# Self-Test: Binder Swaps Against a STAS/SEC14 Domain-Containing Protein

The target is a STAS/SEC14 domain-containing protein from an unclassified Marinomonas, and the binder is an antibody Fv with a heavy and a light chain, each numbered sequentially.

Target sequence: MAFSLAREENNIIKVVFNDAVDFQQRVAAVDQVCQLVQEGEVVKLLVDLSHFENLMTLEEQEKFGIYLASQDELENAKVASVTAHACSENVIVEAVAFTNGYQVVNFHSLKDAQAWLLGEFN

Starting binder, the first working design: VH: EVQLVESGGGLVKPGGSLRLSCAASGFTSRPLFMNWVRQAPGKGLEWVGRIKSKSNGGPTDYAAPVKGRFTISRDDSKNTLYLQMNSLKSEDTAVYYCTTENWDKENYTQIYYWGQGTLVTVSS VL: QSVLTQPPSVSGAPGQRVTISCTGSSSNIGSGALVYWYQQLPGTAPKLIIYGNSERPSGVPDRFSASKSGPSASLAITGLQAEDEADYYCQSGDYSGTYQQVFGTGTKVTVL

The structures and binding effects described here, however plausible, are computed predictions, not measurements.

## Arginine in place of light Ser31 and light Leu34

Both residues sit in the first light-chain loop. The starting design has no dependable modelled placement on the target, so their contacts cannot be read. Would these two swaps leave the binder binding the target any differently from the working design?

Prediction: Yes, more weakly. The variant has no dependable placement either, so contacts cannot explain the drop. The working design stays as it was.

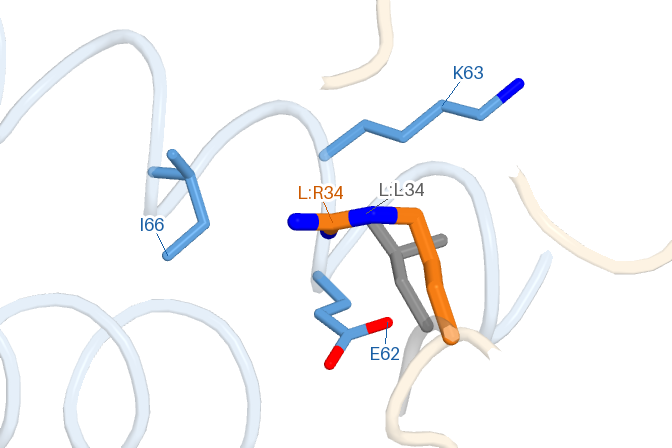
Arginine in place of light Leu34, near the target's Glu62, Lys63 and Ile66; the old side chain is gray, the new one orange and the target's residues blue. Each close-up shows one of several predicted models, with close polar atoms joined by dashes; the text counts only contacts that most of the models share.

## Phenylalanine in place of heavy Trp103, leucine in place of heavy Thr109

Both positions lie in the third heavy-chain loop, and what the old residues touch is still unknown. We would like to know whether this variant should be considered a downgrade from the working design.

Prediction: No, an upgrade. The model now settles on a placement: heavy Phe103 rests against the target's Ile66 and Tyr67, and heavy Leu109 lies along the target's Lys63. Nonpolar side chains plausibly suit this patch, though the two swaps are not separated. This variant becomes the working design.

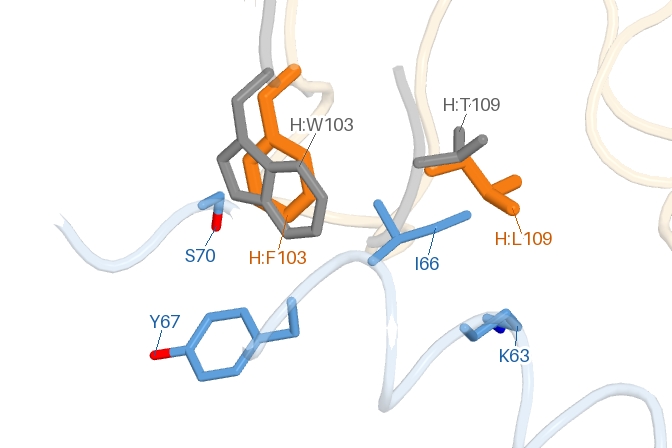
Phenylalanine in place of heavy Trp103 and leucine in place of heavy Thr109, with the target's Lys63, Ile66, Tyr67 and Ser70.

## Tyrosine in place of heavy Ser55, histidine in place of heavy Tyr108, arginine in place of light Ala33, isoleucine in place of light Leu34

In the working design, heavy Ser55 grazes the target's Glu75, while heavy Tyr108 lies against the target's Phe23, Val27 and Tyr67. Light Ala33 just reaches the target's Glu62, and light Leu34 lies against the target's Glu62 and Lys63. If all four swaps were adopted, would they be worth keeping for binding purposes?

Prediction: No, binding declines sharply with them. The placement is lost, so there are no new contacts to read. Histidine is smaller and more polar than tyrosine, which may cost contact with the nonpolar target residues, but four swaps share the blame. The working design is unchanged.

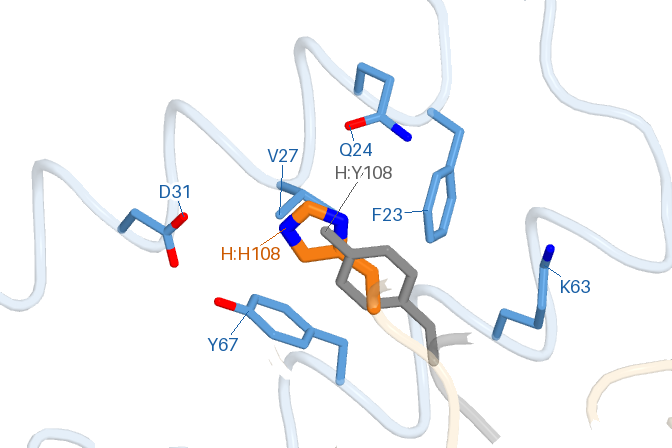
Histidine in place of heavy Tyr108, with the target's Phe23, Val27, Lys63 and Tyr67 among the residues drawn.

## Glutamate in place of heavy Leu32, histidine in place of light Tyr99

Heavy Leu32, in the first heavy loop, only brushes the target's Ala69. Light Tyr99, in the third light loop, has no lasting contact. Tag this variant with one of: better, worse, tie.

Prediction: Worse, by a wide margin. No reliable placement survives. Putting a negative charge beside a small nonpolar residue may be part of the reason, but the pair cannot be split. The working design carries on unaltered.

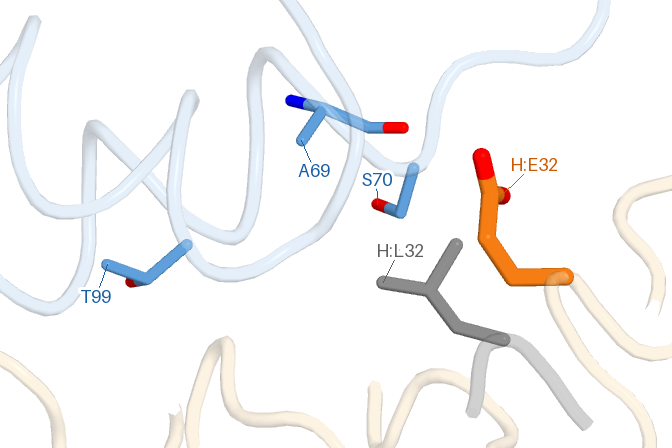
Glutamate in place of heavy Leu32, with the target's Ala69, Ser70 and Thr99.

## Glycine in place of heavy Ser55, aspartate in place of heavy Phe103

Heavy Ser55 touches the target's Glu75 lightly. Heavy Phe103 sits against the target's Ile66 and Tyr67. Would these swaps leave the binder binding the target any differently from the working design?

Prediction: Yes, far more weakly. The model no longer finds a clear placement. Aspartate is small and charged, a likely mismatch for the surface that phenylalanine covers, although the glycine swap comes along with it. The working design stays.

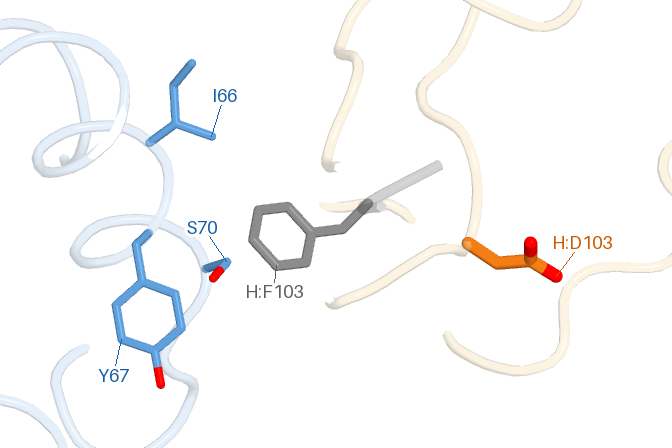
Aspartate in place of heavy Phe103, laid onto the earlier design's pose, with the target's Ile66, Tyr67 and Ser70.

## Lysine in place of light Tyr95, phenylalanine in place of light Tyr99

Light Tyr95, in the third light loop, hydrogen-bonds to the target's Glu62. Light Tyr99 still has no lasting contact. Should this variant be considered a downgrade from the working design?

Prediction: Yes, a downgrade. Its placement is uncertain. Lysine's positive charge could in principle suit Glu62, so charge alone does not appear to replace what tyrosine offers, an aromatic ring included. The working design is kept.

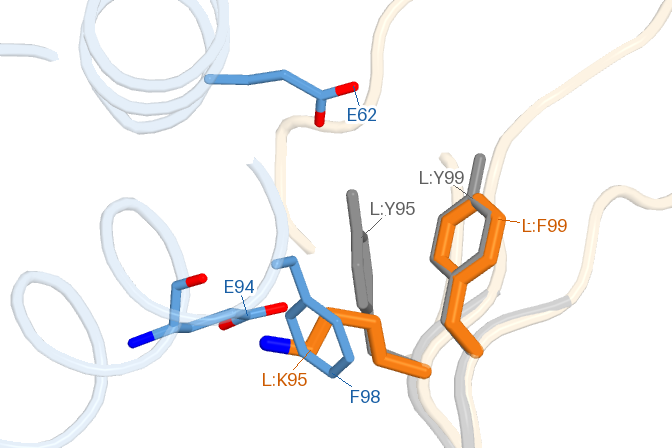
Lysine in place of light Tyr95 and phenylalanine in place of light Tyr99, laid onto the earlier design's pose, with the target's Glu62, Glu94 and Phe98.

## Asparagine in place of heavy Lys54, phenylalanine in place of light Leu34

Heavy Lys54, in the second heavy loop, lies against the target's Glu75. Light Leu34 contacts the target's Glu62 and Lys63. If both swaps were adopted, would they be worth keeping for binding purposes?

Prediction: No, binding declines with them. No trustworthy placement emerges. Asparagine gives up the positive charge next to Glu75, one plausible cost, but the light-chain swap may also contribute. The working design does not change.

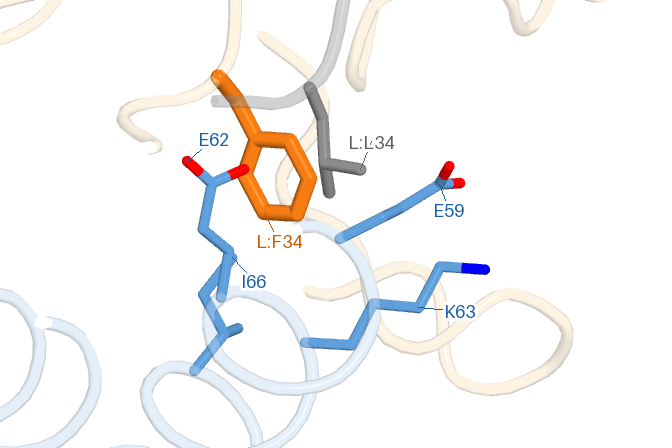
Phenylalanine in place of light Leu34, with the target's Glu59, Glu62, Lys63 and Ile66.

## Leucine in place of heavy Gln110, phenylalanine in place of light Ser31

Heavy Gln110 rests on the target's Ile66, and light Ser31 just meets the target's Leu58. Tag this variant with one of: better, worse, tie.

Prediction: Better. Heavy Leu110 stays on Ile66, light Phe31 now lies against the target's Ile92, and the unchanged light Tyr95 adds contact with the target's Val96. Both swaps bring nonpolar side chains to nonpolar target residues, a likely but unseparated benefit. This variant becomes the working design.

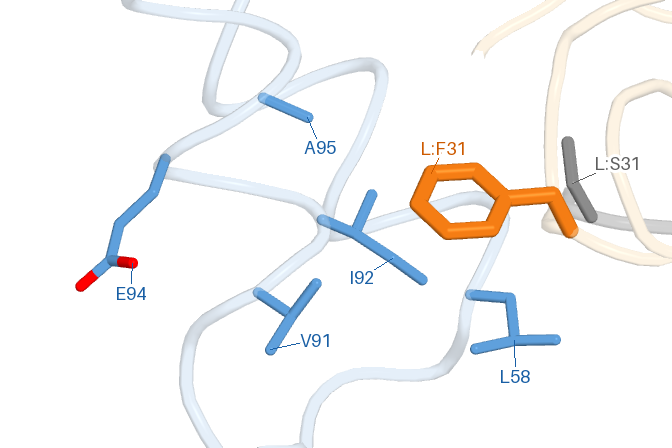
Phenylalanine in place of light Ser31, with the target's Leu58, Val91, Ile92, Glu94 and Ala95.

## Phenylalanine in place of heavy Leu32, tyrosine in place of heavy Phe33, leucine in place of heavy Tyr108, leucine in place of light Tyr95

Heavy Leu32 touches the target's Ser70, and heavy Phe33 the target's Asn100. Heavy Tyr108 covers the target's Phe23, Val27 and Tyr67. Light Tyr95 hydrogen-bonds to the target's Glu62 and contacts the target's Val96 and Thr99. Would these swaps leave the binder binding the target any differently from the working design?

Prediction: Yes, much more weakly. The placement disappears. Leucine has neither the ring nor the hydroxyl of tyrosine, which may matter at both tyrosine positions, but nothing here isolates one swap. The working design remains in place.

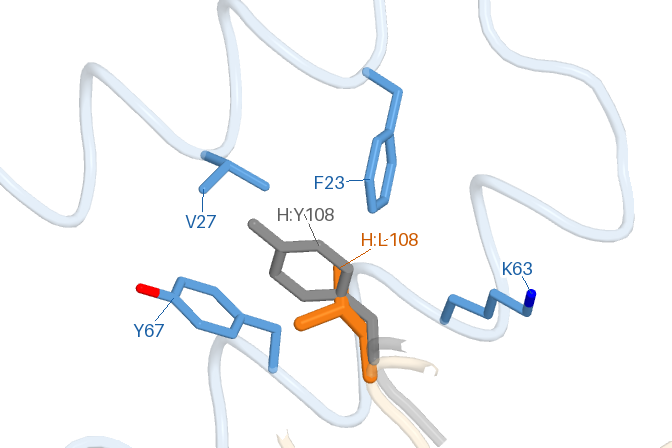
Leucine in place of heavy Tyr108, with the target's Phe23, Val27, Lys63 and Tyr67.

## Aspartate in place of heavy Leu32, isoleucine in place of light Leu34

Heavy Leu32 contacts the target's Ser70, and light Leu34 the target's Glu59 and Glu62. Is this variant a downgrade from the working design?

Prediction: Yes, a downgrade. Yet heavy Asp32 keeps its contact with Ser70 and adds a hydrogen bond to it. Light Ile34 gives up Glu59, reaches the target's Lys63, and hydrogen-bonds to Glu62 through its backbone. These contacts do not explain the loss. The working design is retained.

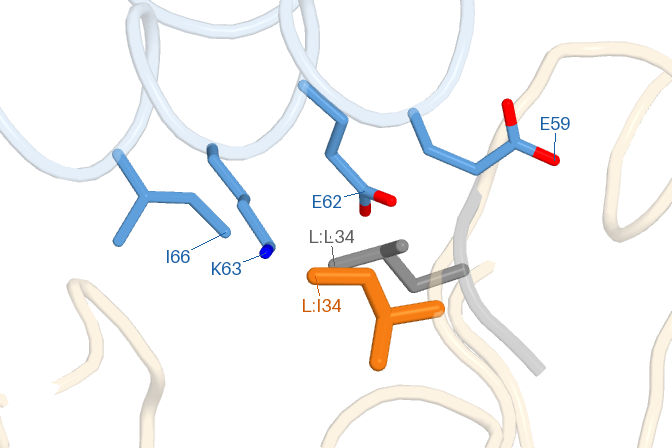
Isoleucine in place of light Leu34, with the target's Glu59, Glu62, Lys63 and Ile66.

## Phenylalanine in place of light Leu34, aspartate in place of light Tyr99

Light Leu34 touches the target's Glu59 and Glu62, and light Tyr99 now contacts the target's Thr99. If adopted, would these swaps be worth keeping for binding purposes?

Prediction: Not especially; binding barely changes. Light Phe34 spreads further, onto the target's Lys63 and Ile66, while light Asp99 loses Thr99. Elsewhere, heavy Leu32, Lys52 and Ser55 gain contacts and heavy Tyr108 loses the target's Val27. Gains and losses may roughly cancel. The working design is not replaced.

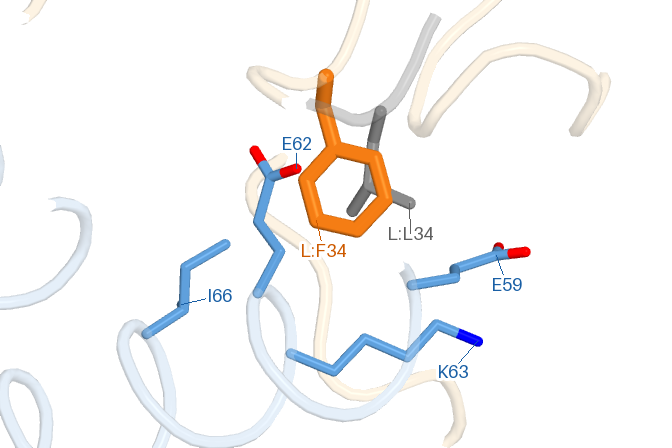
Phenylalanine in place of light Leu34, with the target's Glu59, Glu62, Lys63 and Ile66.

## Proline in place of heavy Leu32, asparagine in place of light Gly93

Heavy Leu32 lies against the target's Ser70. Light Gly93, in the third light loop, has no lasting contact. Tag this variant with one of: better, worse, tie.

Prediction: Better. Heavy Pro32 keeps Ser70, and light Asn93 hydrogen-bonds to the target's Glu62. Heavy Arg30 also forms a salt bridge with the target's Asp72, while heavy Phe33 loses the target's Asn100. Glycine has no side chain to offer Glu62 and asparagine has a polar one, a plausible part of the gain. This variant becomes the working design.

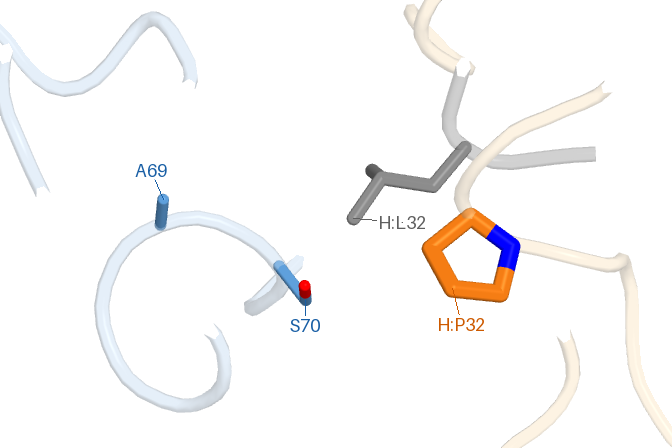
Proline in place of heavy Leu32, with the target's Ala69 and Ser70.

## Tyrosine in place of heavy Pro32, tyrosine in place of heavy Phe103, glutamine in place of heavy Leu109, proline in place of heavy Leu110

Heavy Pro32 touches the target's Ser70; heavy Phe103 touches the target's Ile66, Tyr67 and Ser70. Heavy Leu109 lies on the target's Lys63, and heavy Leu110 on Ile66. Would these swaps leave the binder binding the target any differently from the working design?

Prediction: Yes, far more weakly. Surprisingly, most contacts persist, although heavy Tyr103 loses Ser70. Added polarity at heavy 103 and 109 may hurt, but the contact changes look too small to account for so large a drop. The working design holds.

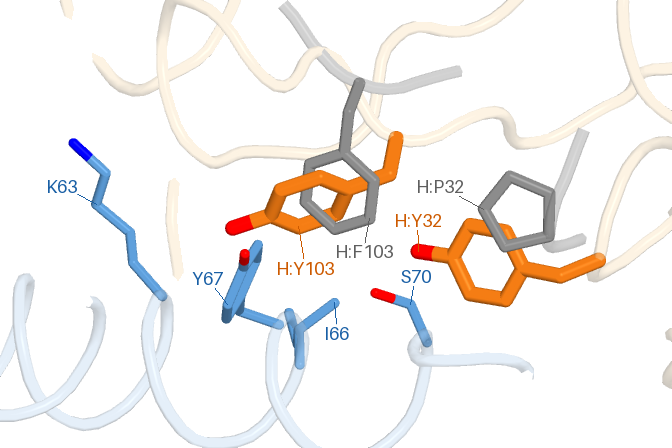
Tyrosine in place of heavy Phe103 and of heavy Pro32, with the target's Lys63, Ile66, Tyr67 and Ser70.

## Valine in place of heavy Pro31, phenylalanine in place of heavy Tyr112

Neither heavy Pro31 nor heavy Tyr112 has a lasting contact with the target. Should this variant be considered a downgrade from the working design?

Prediction: Yes, a downgrade. The new residues make no lasting contact either, but heavy Phe103 loses the target's Ile66 and Ser70, and light Tyr99 loses the target's Asn100. The effect may therefore be indirect. The working design is unchanged.

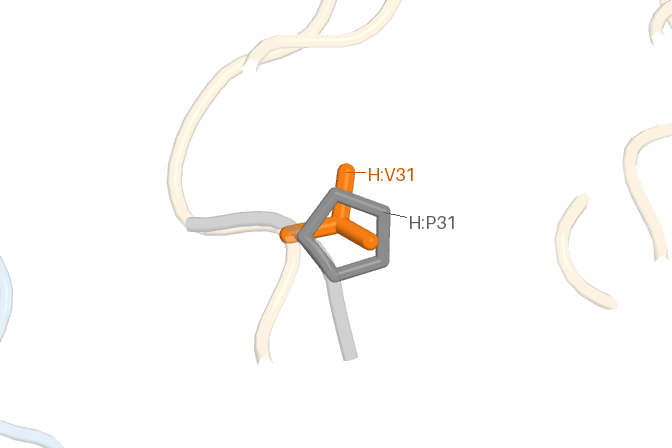
Valine in place of heavy Pro31, with no target residue close enough to be drawn.

## Leucine in place of heavy Pro59, threonine in place of heavy Asn107, glutamate in place of light Gly30, arginine in place of light Thr98

Heavy Pro59 has no lasting contact. Heavy Asn107 hydrogen-bonds to the target's Lys63 through its backbone. Light Gly30 and light Thr98 graze the target's Leu58 and Thr99 respectively. If all four swaps were adopted, would they be worth keeping for binding purposes?

Prediction: Yes, binding improves with them. Heavy Leu59 now skims the target's Asn100 and Gly101, while the other three positions keep their contacts. Heavy Phe33 gains the target's Ile66, heavy Ser55 a hydrogen bond to Asp72, and heavy Asn56 contact with Ser70; heavy Arg30 loses its salt bridge with Asp72. With contacts both won and lost, no single cause stands out. This variant becomes the working design.

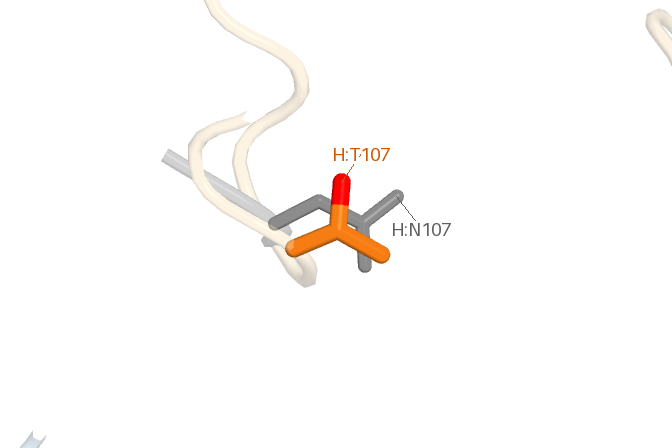
Threonine in place of heavy Asn107, with no target residue close enough to be drawn.

## Aspartate in place of light Glu30, arginine in place of light Tyr95

Light Glu30 skims the target's Leu58. Light Tyr95 hydrogen-bonds to the target's Glu62 and also lies against Glu62, Val96 and Thr99. Tag this variant with one of: better, worse, tie.

Prediction: Worse, by a large margin. Light Arg95 forms a salt bridge with Glu62, keeps Val96 and hydrogen-bonds to Thr99, but light Leu34 and light Asn93 both lose their hydrogen bonds to Glu62. The new charge pairing may not repay those losses and the missing aromatic ring. The working design stays.

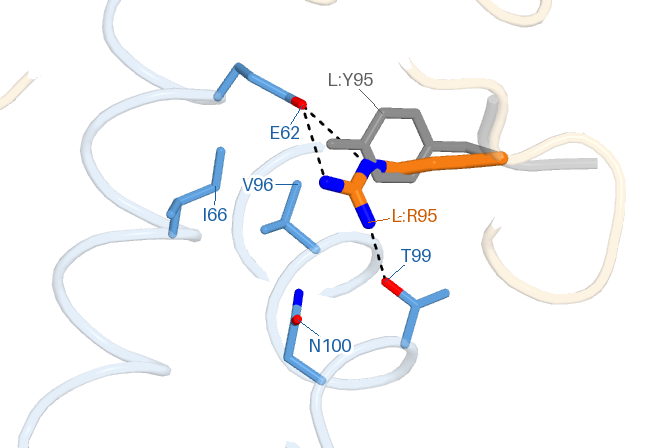
Arginine in place of light Tyr95, with the target's Glu62, Ile66, Val96, Thr99 and Asn100.

## Glutamate in place of heavy Lys52, tyrosine in place of light Gly97

Heavy Lys52, in the second heavy loop, hydrogen-bonds to the target's backbone at Ala69 and Asn100. Light Gly97 just touches the target's Thr99. Would these swaps leave the binder binding the target any differently from the working design?

Prediction: Yes, much more weakly. The model loses its clear placement. Glutamate reverses the charge of lysine and may not replace its hydrogen bonds, though the bulky tyrosine could also contribute. The working design is unchanged.

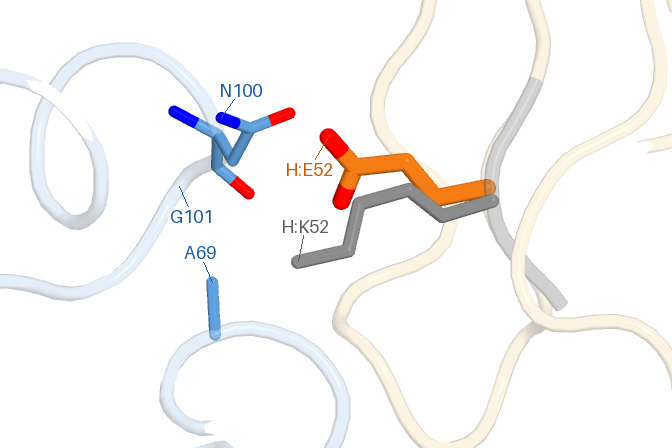
Glutamate in place of heavy Lys52, laid onto the earlier design's pose, with the target's Ala69, Asn100 and Gly101.

## The design that stands at the end

The best design is the variant with heavy Leu59 and Thr107 and light Glu30 and Arg98, built on the earlier kept swaps. It is predicted to bind far more strongly than the start, with a confidently modelled interface.

Final binder: VH: EVQLVESGGGLVKPGGSLRLSCAASGFTSRPPFMNWVRQAPGKGLEWVGRIKSKSNGGLTDYAAPVKGRFTISRDDSKNTLYLQMNSLKSEDTAVYYCTTENFDKETYLLIYYWGQGTLVTVSS VL: QSVLTQPPSVSGAPGQRVTISCTGSSSNIEFGALVYWYQQLPGTAPKLIIYGNSERPSGVPDRFSASKSGPSASLAITGLQAEDEADYYCQSNDYSGRYQQVFGTGTKVTVL

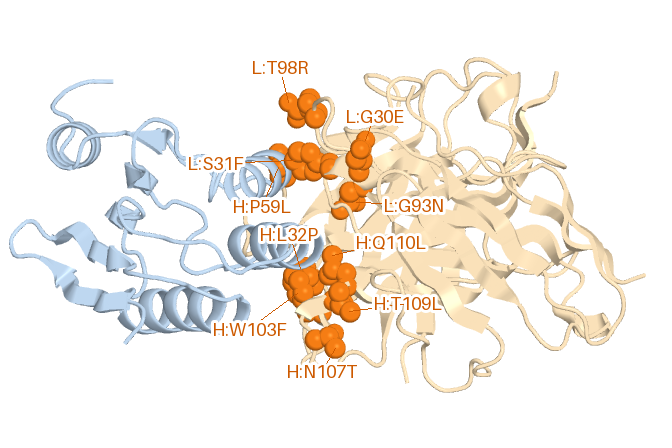
The whole final complex, with the target pale blue, the binder pale orange, and the side chains that differ from the start shown as orange spheres.

## What this target wants from a binder

The predictions favor a nonpolar centre in the third heavy loop. Phenylalanine at heavy 103 covers the target's Ile66, Tyr67 and Ser70, with leucines at heavy 109 and 110 beside Lys63 and Ile66. Tyrosine at heavy 108 suits the pocket-side residues Phe23, Val27 and Tyr67; variants with histidine or leucine there fall far behind, always alongside other swaps.

Around that centre, polar partners matter. Lysine at heavy 52 bonds to the target's backbone, and light Tyr95 and Asn93 meet Glu62. Lysine, leucine and arginine at light 95 all appear in losing variants, so matching Glu62's charge does not seem to be enough. Phenylalanine at light 31 finds Ile92. Light 34 is less clear: leucine is kept, but phenylalanine appears once in a loss and once in a tie.

What to avoid is acidic side chains at heavy 32, 52 and 103, each part of a losing variant, and casual changes at positions without contact, such as heavy 31 and 112. Because every variant combines swaps, these remain leanings to test one at a time.